Student: Which surface of the target does this antibody Fv cover?

Tutor: A lysine-rich, mostly helical face with a hydrophobic loop, on a Pseudomonadota protein containing a light-independent protochlorophyllide reductase subunit B-like C-terminal domain. All structures and binding effects here are computed estimates that no experiment has checked.

Student: Here is the target: MPEKQLETAGAEAGDTATLDAPTDAPTWTPDAEQELKKIPFFVRGKVKRNTERFAQARGDREITVETLYDAKAHYSA

And here is the starting antibody, our first reference: VH: EVKLQESGPGLVAPSQSLSITCTVSGFSHTYYVANWVRQPPGKGLEWLGMISSDGDTAYNSALKSRLSISKDNSKSQVFLKMNSLQTDDTARYYCARSEDPLLDEYVMYWGQGTSVTVSS VL: DIELTQSPASLAVSLGQRATISCRASKSVDYDGVDFLFWYQQKPGQPPKLLIYLASNRASGVPDRFWGSGSGTDFTLNIHPVEEEDAATYYCQHEGPSTVTFGAGTKLEIK

In silico complex, binder last:
């Protein structure tokens, strides 16, 4: 059942958890994941979600350390 | 600059409840953790609990049954409530706030603290 | 559920000499390669002030005569050269996923 994504016309975005999911969400580089681990536990989840949202809005495929700092600047403005 | 100021009752009778307000003024970031810490006279620091910008809380396990931490973002305030006070709850109560979770700007603000005496 | 043991409870150090303060954790404070261990300075009548975050990083405005070292369970705060204004009580602190713990403090006196 490898390539089903071509058959999913008309599916709701939330319901189309298809094989093409990697291109819908950016991936974290190892260096960016290391930086995330330095963030206080109680806010780390929000920082992660906001960074992912920011990267998706720019069309980025990867989240780098630079992306983390760019997202910080965006939300601090 | 960010400033924190605690406001509390000063004197509380045993078995009563304590309510303290921490008011935050100045620029504040989206990400923060607000902590409550107390210090009995001549003794060390004791963490009471925290509330995050998302409203998640955690409490000192020894005191958890008597503590409640809440916030009102529209007024830039964080609240501590502690029930069933005894004389050994006499301390200076601080709010402390960590902001901006990225490493190069690990920033911690403390208020001056407010003194609470539990006495009949 | 981590306990922090500071030693010594107090020490007296001559101006210009080195002060070394120890903090030992009952369990590792390393989380995925990051030590969540902090040092604070508190002078009488003042709130605590953050000196060192994540074991070895100086907070903004802290002179480089303060430095932290160690990993896992054993940490030190060093002050060299010791100056008059360094007379204070020093606390180590751990931040975990669900709790925060302070050490009992170490009082530094200048002799």
């Amino acid at each position: 059942m490898p390539e089903k994504q071509l058959e999913t016309a008309g599916a709701e975005a939330g319901d189309t958890a298809t094989l093409d999911a990697p291109t819908d969400a950016p991936t974290w580089t190892p260096d960016a994941e290391q930086e995330l681990k330095k963030i206080p536990f109680f806010v780390r989840g929000k920082v992660k979600r906001n960074t992912e949202r920011f990267a998706q809005a720019r069309g980025d495929r990867e989240i780098t350390v630079e992306t983390l700092y760019d997202a910080k600047a965006h939300y601090s403005a | 600059e960010v400033k924190l100021q605690e406001s509390g009752p000063g004197l509380v009778a045993p078995s009563q409840s304590l309510s303290i307000t921490c008011t935050v003024s100045g620029f504040s970031h989206t990400y923060y953790v607000a902590n409550w810490v107390r210090q009995p006279p001549g003794k060390g620091l004791e963490w009471l609990g925290m509330i995050s910008s998302d409203g998640d809380t955690a409490y000192n396990s020894a005191l958890k049954s008597r503590l409640s931490i809440s916030k009102d973002n529209s007024k830039s305030q964080v609240f501590l409530k502690m029930n069933s006070l005894q004389t050994d709850d006499t301390a200076r109560y601080y709010c402390a706030r960590s902001e901006d979770p990225l490493l190069d700007e690990y920033v911690m603000y403390w208020g001056q603290g407010t003194s609470v005496t539990v006495s009949s | 559920d981590i306990e922090l043991t500071q030693s010594p409870a107090s020490l007296a150090v001559s101006l210009g000499q080195r002060a070394t303060i120890s903090c030992r954790a009952s369990k590792s404070v390393d989380y995925d390669g990051v030590d969540f261990l902090f040092w604070y300075q508190q002078k009488p009548g003042q709130p605590p002030k953050l000196l060192i975050y994540l074991a070895s990083n100086r907070a903004s405005g802290v002179p480089d005569r303060f430095w932290g070292s160690g990993s896992g369970t054993d940490f030190t705060l060093n002050i060299h050269p010791v100056e008059e204004e360094d007379a204070a009580t020093y606390y180590c602190q751990h931040e975990g996923p669900s709790t925060v713990t302070f050490g009992a403090g170490t009082k530094l006196e200048i002799k």

Tutor: Numbering runs sequentially along each chain. Antibody residues are marked heavy or light, and the others belong to the target.

Student: The first round changes heavy histidine 29 to aspartate and heavy tyrosine 106 to arginine. What happens?

Tutor: This is a better predicted binder and becomes the reference. Heavy Asp29 loses the histidine's faint touch on Ser76, while heavy Arg106 lies against Pro40 as the tyrosine did. Heavy Thr30 gains a backbone hydrogen bond to Lys46 and packing against Tyr75, perhaps outweighing light Glu95's lost hydrogen bond to the Phe41 backbone. Neither change can be credited alone.

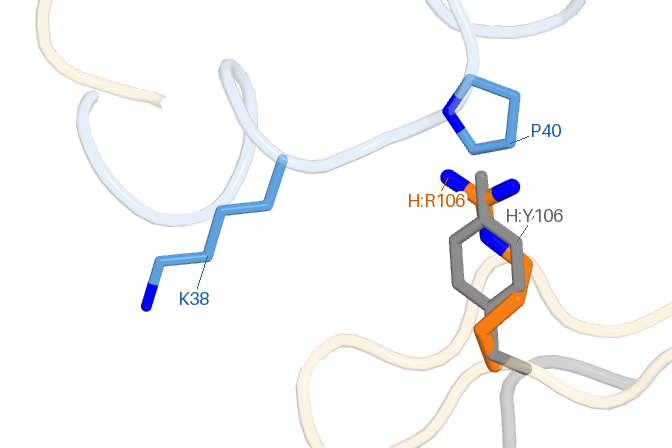
Heavy tyrosine 106 to arginine near Lys38 and Pro40, with the old side chain gray, the new orange and target residues blue. In every panel, a dashed line is a polar contact in that particular model; the text goes by what most predictions agree on, which may be fewer bonds.

Student: What about heavy tyrosine 32 to glycine with light leucine 54 to proline?

Tutor: That is a much poorer predicted binder. Light Leu54 rested against Lys38, which proline no longer reaches. Heavy Tyr32 only grazed Val43, but glycine may loosen its loop, since neighboring heavy Val33 also leaves Val43.

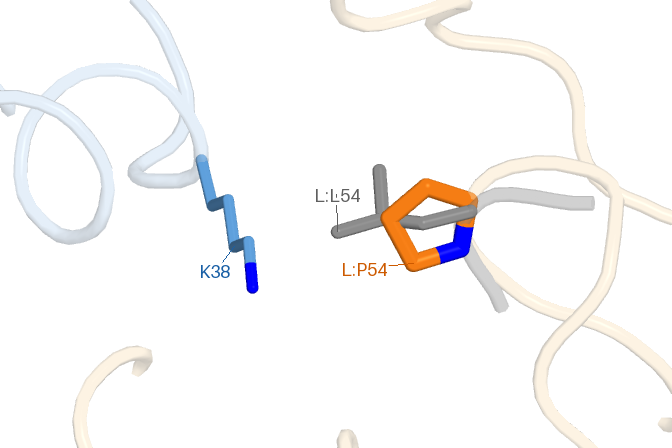
Light leucine 54 to proline, beside Lys38.

Student: And heavy alanine 34 to aspartate, heavy aspartate 54 to glutamate and light glycine 96 to serine?

Tutor: Together they give a far poorer predicted binder. Heavy Asp54 formed salt bridges with Lys46 and Arg49, and the longer glutamate makes neither here. Light Ser96 only brushes Phe41. Heavy position 34 has no steady target contact either way, so a charge there might disturb the antibody itself.

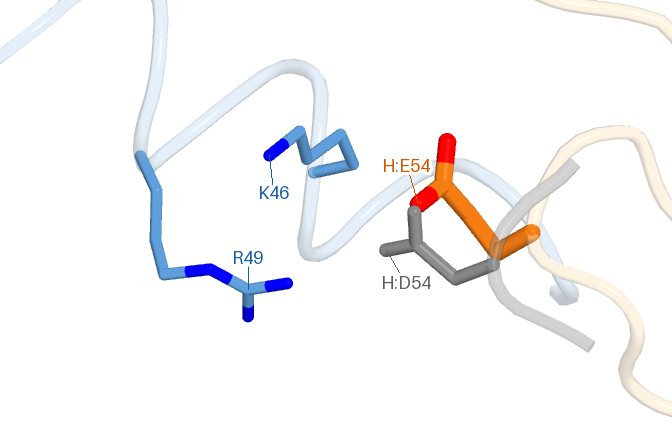
Heavy aspartate 54 to glutamate, with Lys46 and Arg49.

Student: Suppose we combine heavy serine 53 to aspartate, heavy leucine 102 to proline and light glycine 96 to serine.

Tutor: We get a much poorer predicted binder, docked differently. Heavy position 102 trades packing on Lys72 for a graze of Arg49, and heavy position 53 loses its faint contacts with Val43 and Lys46. With the whole pose moving, the cause is unclear.

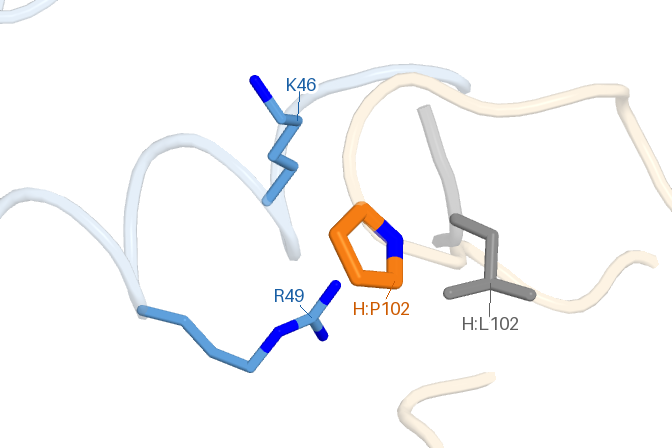
Heavy leucine 102 to proline near Lys46 and Arg49, with the old binder laid onto the new pose.

Student: How about heavy tyrosine 31 to leucine, heavy leucine 102 to tyrosine and light tyrosine 31 to leucine?

Tutor: The result is a poorer predicted binder. Heavy Tyr102 adds Val47 and Leu68 to its Lys72 contact, and light Leu31 still meets Phe41. However, heavy Leu31 loses the tyrosine's packing on Val47 and hydrogen bond to Asn50, while heavy Thr30 loses Lys46 and Tyr75. Those losses may outweigh the gains.

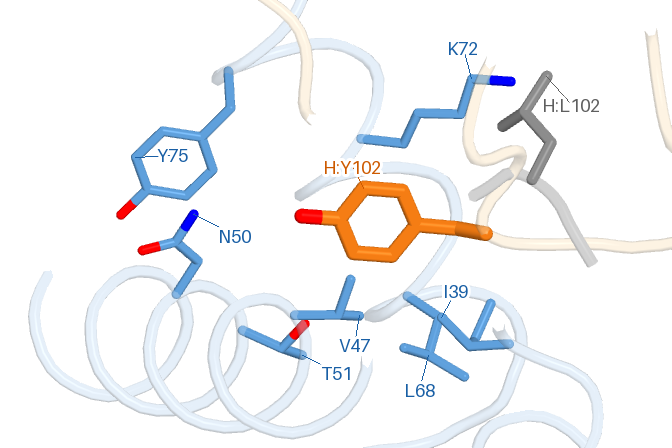
Heavy leucine 102 to tyrosine, among residues including Val47, Leu68 and Lys72.

Student: What comes of heavy methionine 50 to isoleucine and light valine 34 to tryptophan?

Tutor: They make a poorer predicted binder. Heavy Met50 lay against Phe42, whereas the branched isoleucine meets Phe41. Light Val34 touched Lys37, but tryptophan finds no steady partner, so its bulk apparently adds nothing. Heavy Leu103 also slips off Glu35 and Leu68.

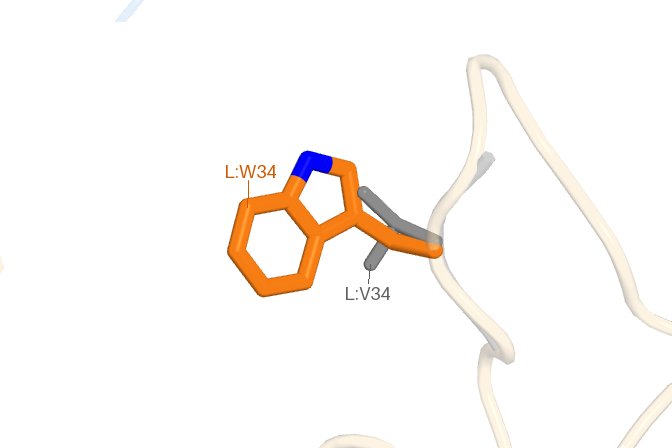
Light valine 34 to tryptophan, with the old binder laid onto the new pose and no target residue near enough to draw.

Student: Next are heavy proline 101 to threonine, heavy leucine 102 to isoleucine and light glutamate 95 to leucine.

Tutor: This is a far poorer predicted binder, with a different pose. Heavy Thr101 makes a backbone hydrogen bond with Phe42, light Leu95 packs against that residue, and heavy Ile102 abandons Lys72. Heavy Pro101 only skimmed Ile39, but its rigid ring may have shaped the loop.

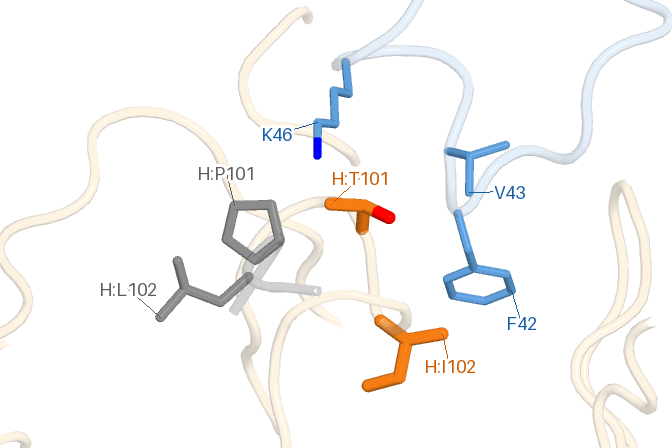
Heavy proline 101 to threonine and leucine 102 to isoleucine near Phe42, Val43 and Lys46, with the old binder laid onto the new pose.

Student: And heavy aspartate 56 to leucine, light aspartate 32 to glutamine and light proline 97 to lysine?

Tutor: That is a much poorer predicted binder, and no reliable docking emerges. In the reference, heavy Asp56 grazes Phe42, light Asp32 meets Lys37 and light Pro97 sits against Phe41. Removing two negative charges and adding a positive one plausibly suits this basic surface badly.

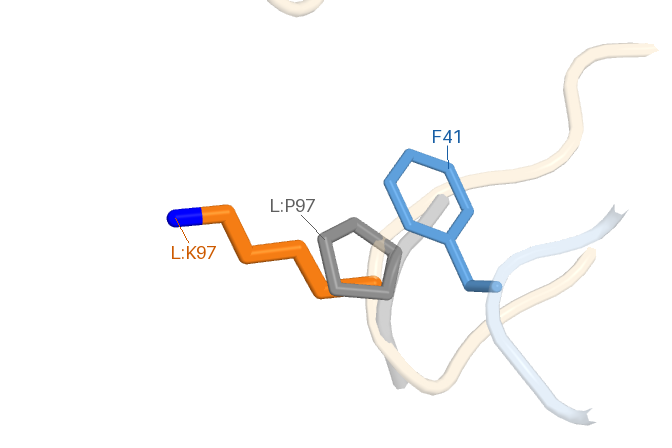
Light proline 97 to lysine beside Phe41, with the variant laid onto the earlier pose.

Student: What if we change heavy arginine 106 to isoleucine and light proline 97 to glutamate?

Tutor: The pose shifts, leaving a far poorer predicted binder. Heavy position 106 moves from Pro40 to Phe42, and light position 97 from Phe41 to Lys38. Both charged replacements for light Pro97 accompany a lost pose, suggesting that Phe41 prefers a nonpolar neighbor, though neither comes alone.

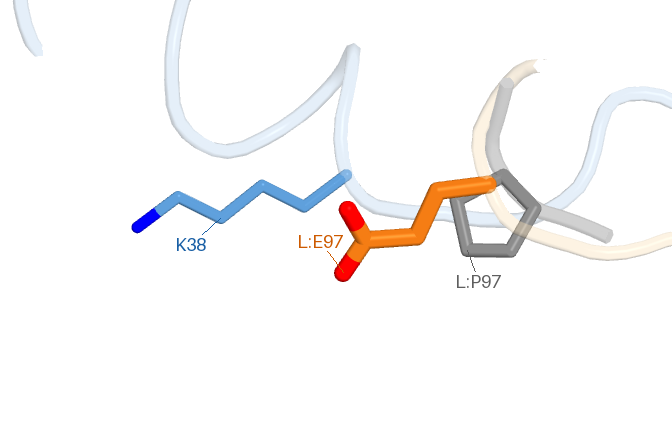
Light proline 97 to glutamate near Lys38, with the old binder laid onto the new pose.

Student: How do heavy threonine 30 to phenylalanine and heavy aspartate 100 to glutamate fare?

Tutor: They give a comparable predicted binder, so the reference stays. Heavy Phe30 packs against Lys46 and Tyr75 in place of the threonine's hydrogen bonds, while heavy Glu100 loses the aspartate's salt bridge to Lys72. Either the new packing compensates or those polar links matter little.

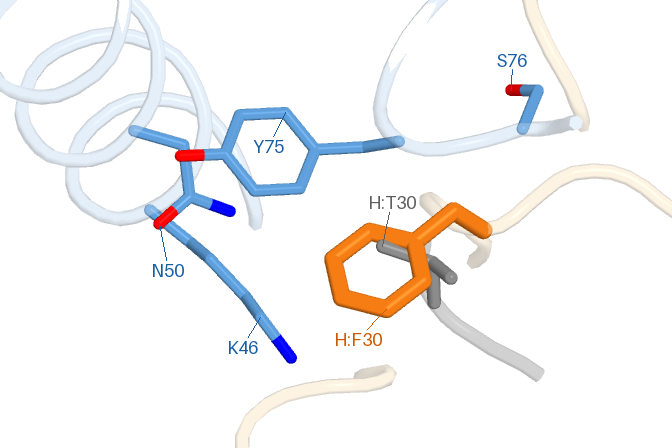
Heavy threonine 30 to phenylalanine, with Lys46, Asn50, Tyr75 and Ser76.

Student: And heavy tyrosine 31 to phenylalanine with light glutamate 95 to tyrosine?

Tutor: That pair is a much poorer predicted binder. Heavy Phe31 keeps Lys46 and Val47 but lacks the hydroxyl to hydrogen-bond with Asn50. Light Tyr95, like the glutamate, hardly reaches Pro40 and Phe41. Heavy Leu103 also loses Glu35, Leu68 and Tyr69, so the hydroxyl may be only part of the explanation.

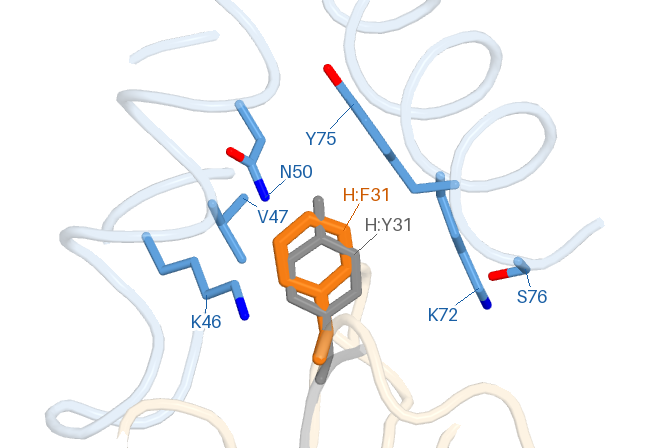
Heavy tyrosine 31 to phenylalanine, among residues including Lys46, Val47 and Asn50.

Student: What about heavy leucine 102 to proline, heavy aspartate 104 to histidine and light tyrosine 31 to histidine?

Tutor: This is a better predicted binder, and it takes over as the reference. Heavy Pro102 leaves Lys72 for the hydrophobic Val47 and Leu68. Heavy His104 packs against Lys72, where the aspartate only grazed Tyr69, and light His31 keeps Phe41. Heavy Thr30 leaves Tyr75, but it and heavy Ser53 now make side-chain hydrogen bonds to Lys46. The same proline appeared in the fourth round, so its effect seems to depend on the accompanying changes.

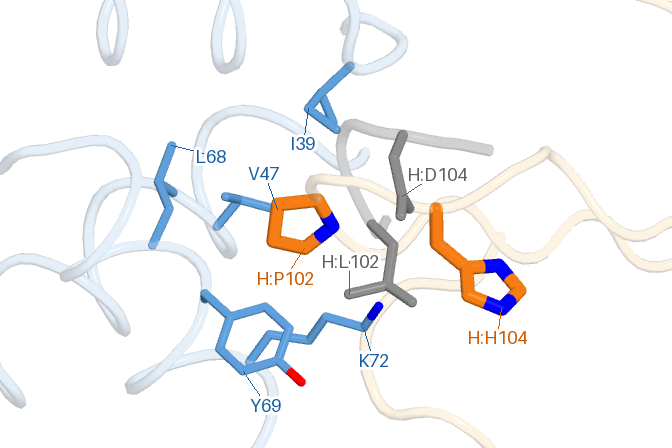
Heavy leucine 102 to proline and aspartate 104 to histidine, with Ile39, Val47, Leu68, Tyr69 and Lys72.

Student: Now take light glycine 96 to serine and light serine 98 to threonine.

Tutor: They yield a poorer predicted binder. Both positions only skim the Phe41 and Phe42 patch, before and after, and heavy Thr30 loses its hydrogen bond to Lys46. The local contacts explain little, though glycine may allow a backbone shape that serine resists.

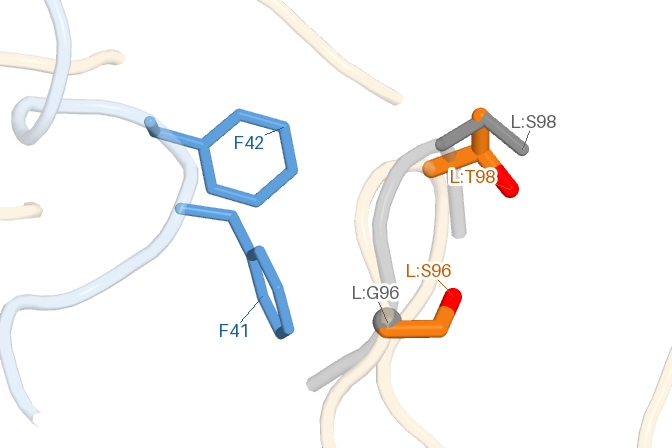
Light glycine 96 to serine and serine 98 to threonine, beside Phe41 and Phe42.

Student: What of heavy aspartate 54 to glutamate with heavy serine 98 to leucine?

Tutor: It is about as good a predicted binder, and the reference stands. Heavy Glu54 keeps the salt bridge to Arg49 but loses the one to Lys46. Heavy Leu98 reaches Pro40, which serine did not, possibly offsetting that loss. So glutamate alone need not explain the third round's drop.

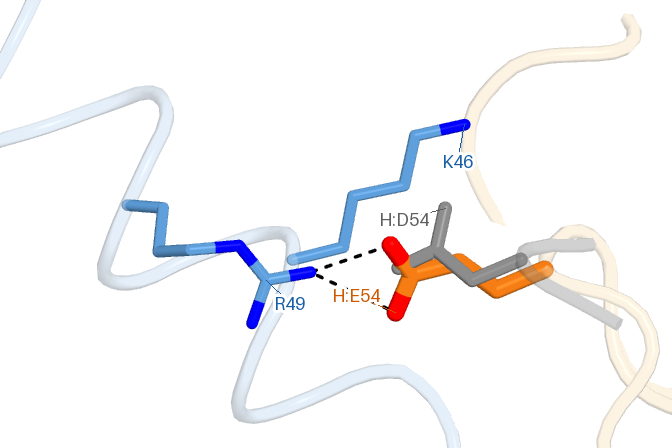
Heavy aspartate 54 to glutamate, near Lys46 and Arg49.

Student: And heavy valine 33 to glycine, heavy serine 98 to leucine and light valine 100 to isoleucine?

Tutor: Here we have a far poorer predicted binder. Heavy Leu98 again meets Pro40, and light position 100 stays off the target. Heavy Gly33 loses the valine's packing on Phe42. Since the leucine was tolerated before, that missing hydrophobic support is the likeliest cause.

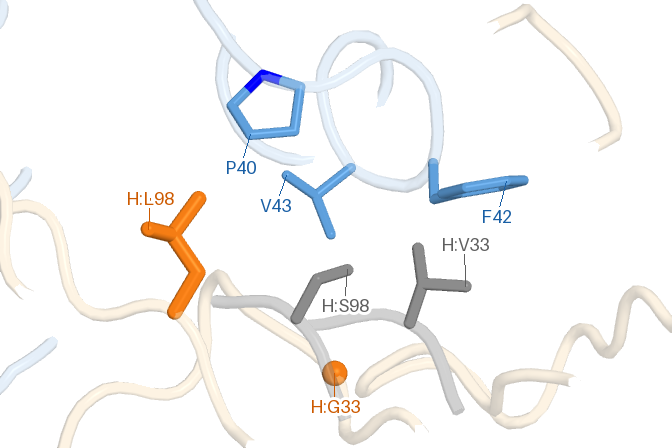
Heavy valine 33 to glycine and serine 98 to leucine, with Pro40, Phe42 and Val43.

Student: How about heavy serine 53 to aspartate with light glycine 96 to serine?

Tutor: That is a much poorer predicted binder. Heavy Asp53 turns the serine's hydrogen bond with Lys46 into a salt bridge, but heavy Thr30 loses its bond to that lysine. Light Ser96 still only brushes Phe41. An extra acid beside heavy Asp54 may be unfavorable, although every variant carrying light Ser96 also falls behind.

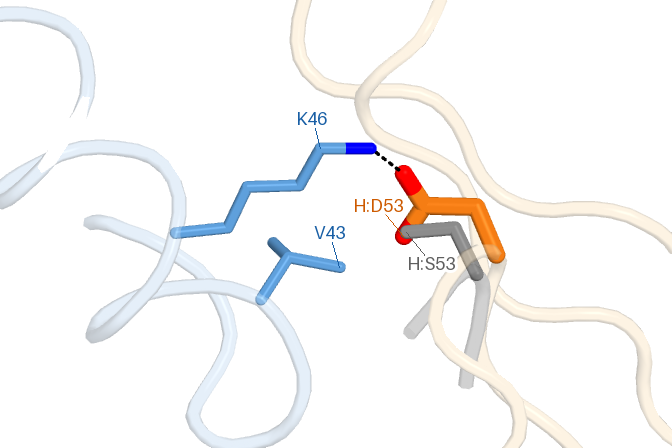
Heavy serine 53 to aspartate, with Val43 and Lys46.

Student: Which design comes out best overall?

Tutor: The twelfth round's, a better predicted binder than the start, with a confidently modeled interface. It carries heavy Asp29, Pro102, His104 and Arg106, plus light His31.

Its sequence is: VH: EVKLQESGPGLVAPSQSLSITCTVSGFSDTYYVANWVRQPPGKGLEWLGMISSDGDTAYNSALKSRLSISKDNSKSQVFLKMNSLQTDDTARYYCARSEDPPLHERVMYWGQGTSVTVSS VL: DIELTQSPASLAVSLGQRATISCRASKSVDHDGVDFLFWYQQKPGQPPKLLIYLASNRASGVPDRFWGSGSGTDFTLNIHPVEEEDAATYYCQHEGPSTVTFGAGTKLEIK

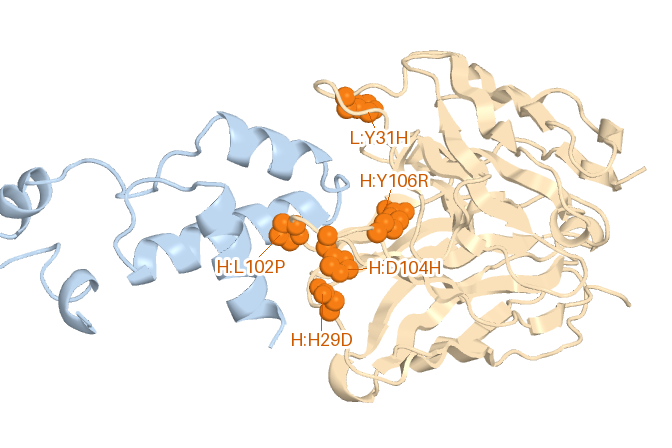
The final complex, with the target pale blue, the binder pale orange and side chains differing from the start as orange spheres.

Student: So what does this target want from a binder?

Tutor: The predictions favor close packing around its hydrophobic loop: heavy Val33, Met50 and Ala58 against Phe42, and light His31, Phe36 and Pro97 against Phe41. On the helices, they favor nonpolar heavy Pro102 and Leu103 around Leu68, a ring at heavy position 104 against Lys72, and heavy Tyr31, which both packs on Val47 and hydrogen-bonds to Asn50. Lys46 and Arg49 suit an acid at heavy position 54, with small hydroxyl side chains nearby.

Because the changes come in groups, the cautions are inferences. The predictions disfavor glycine at heavy positions 32 and 33, an acid at heavy 53, charge at light 97, bulk at light 34, and replacing heavy Tyr31 or light Gly96.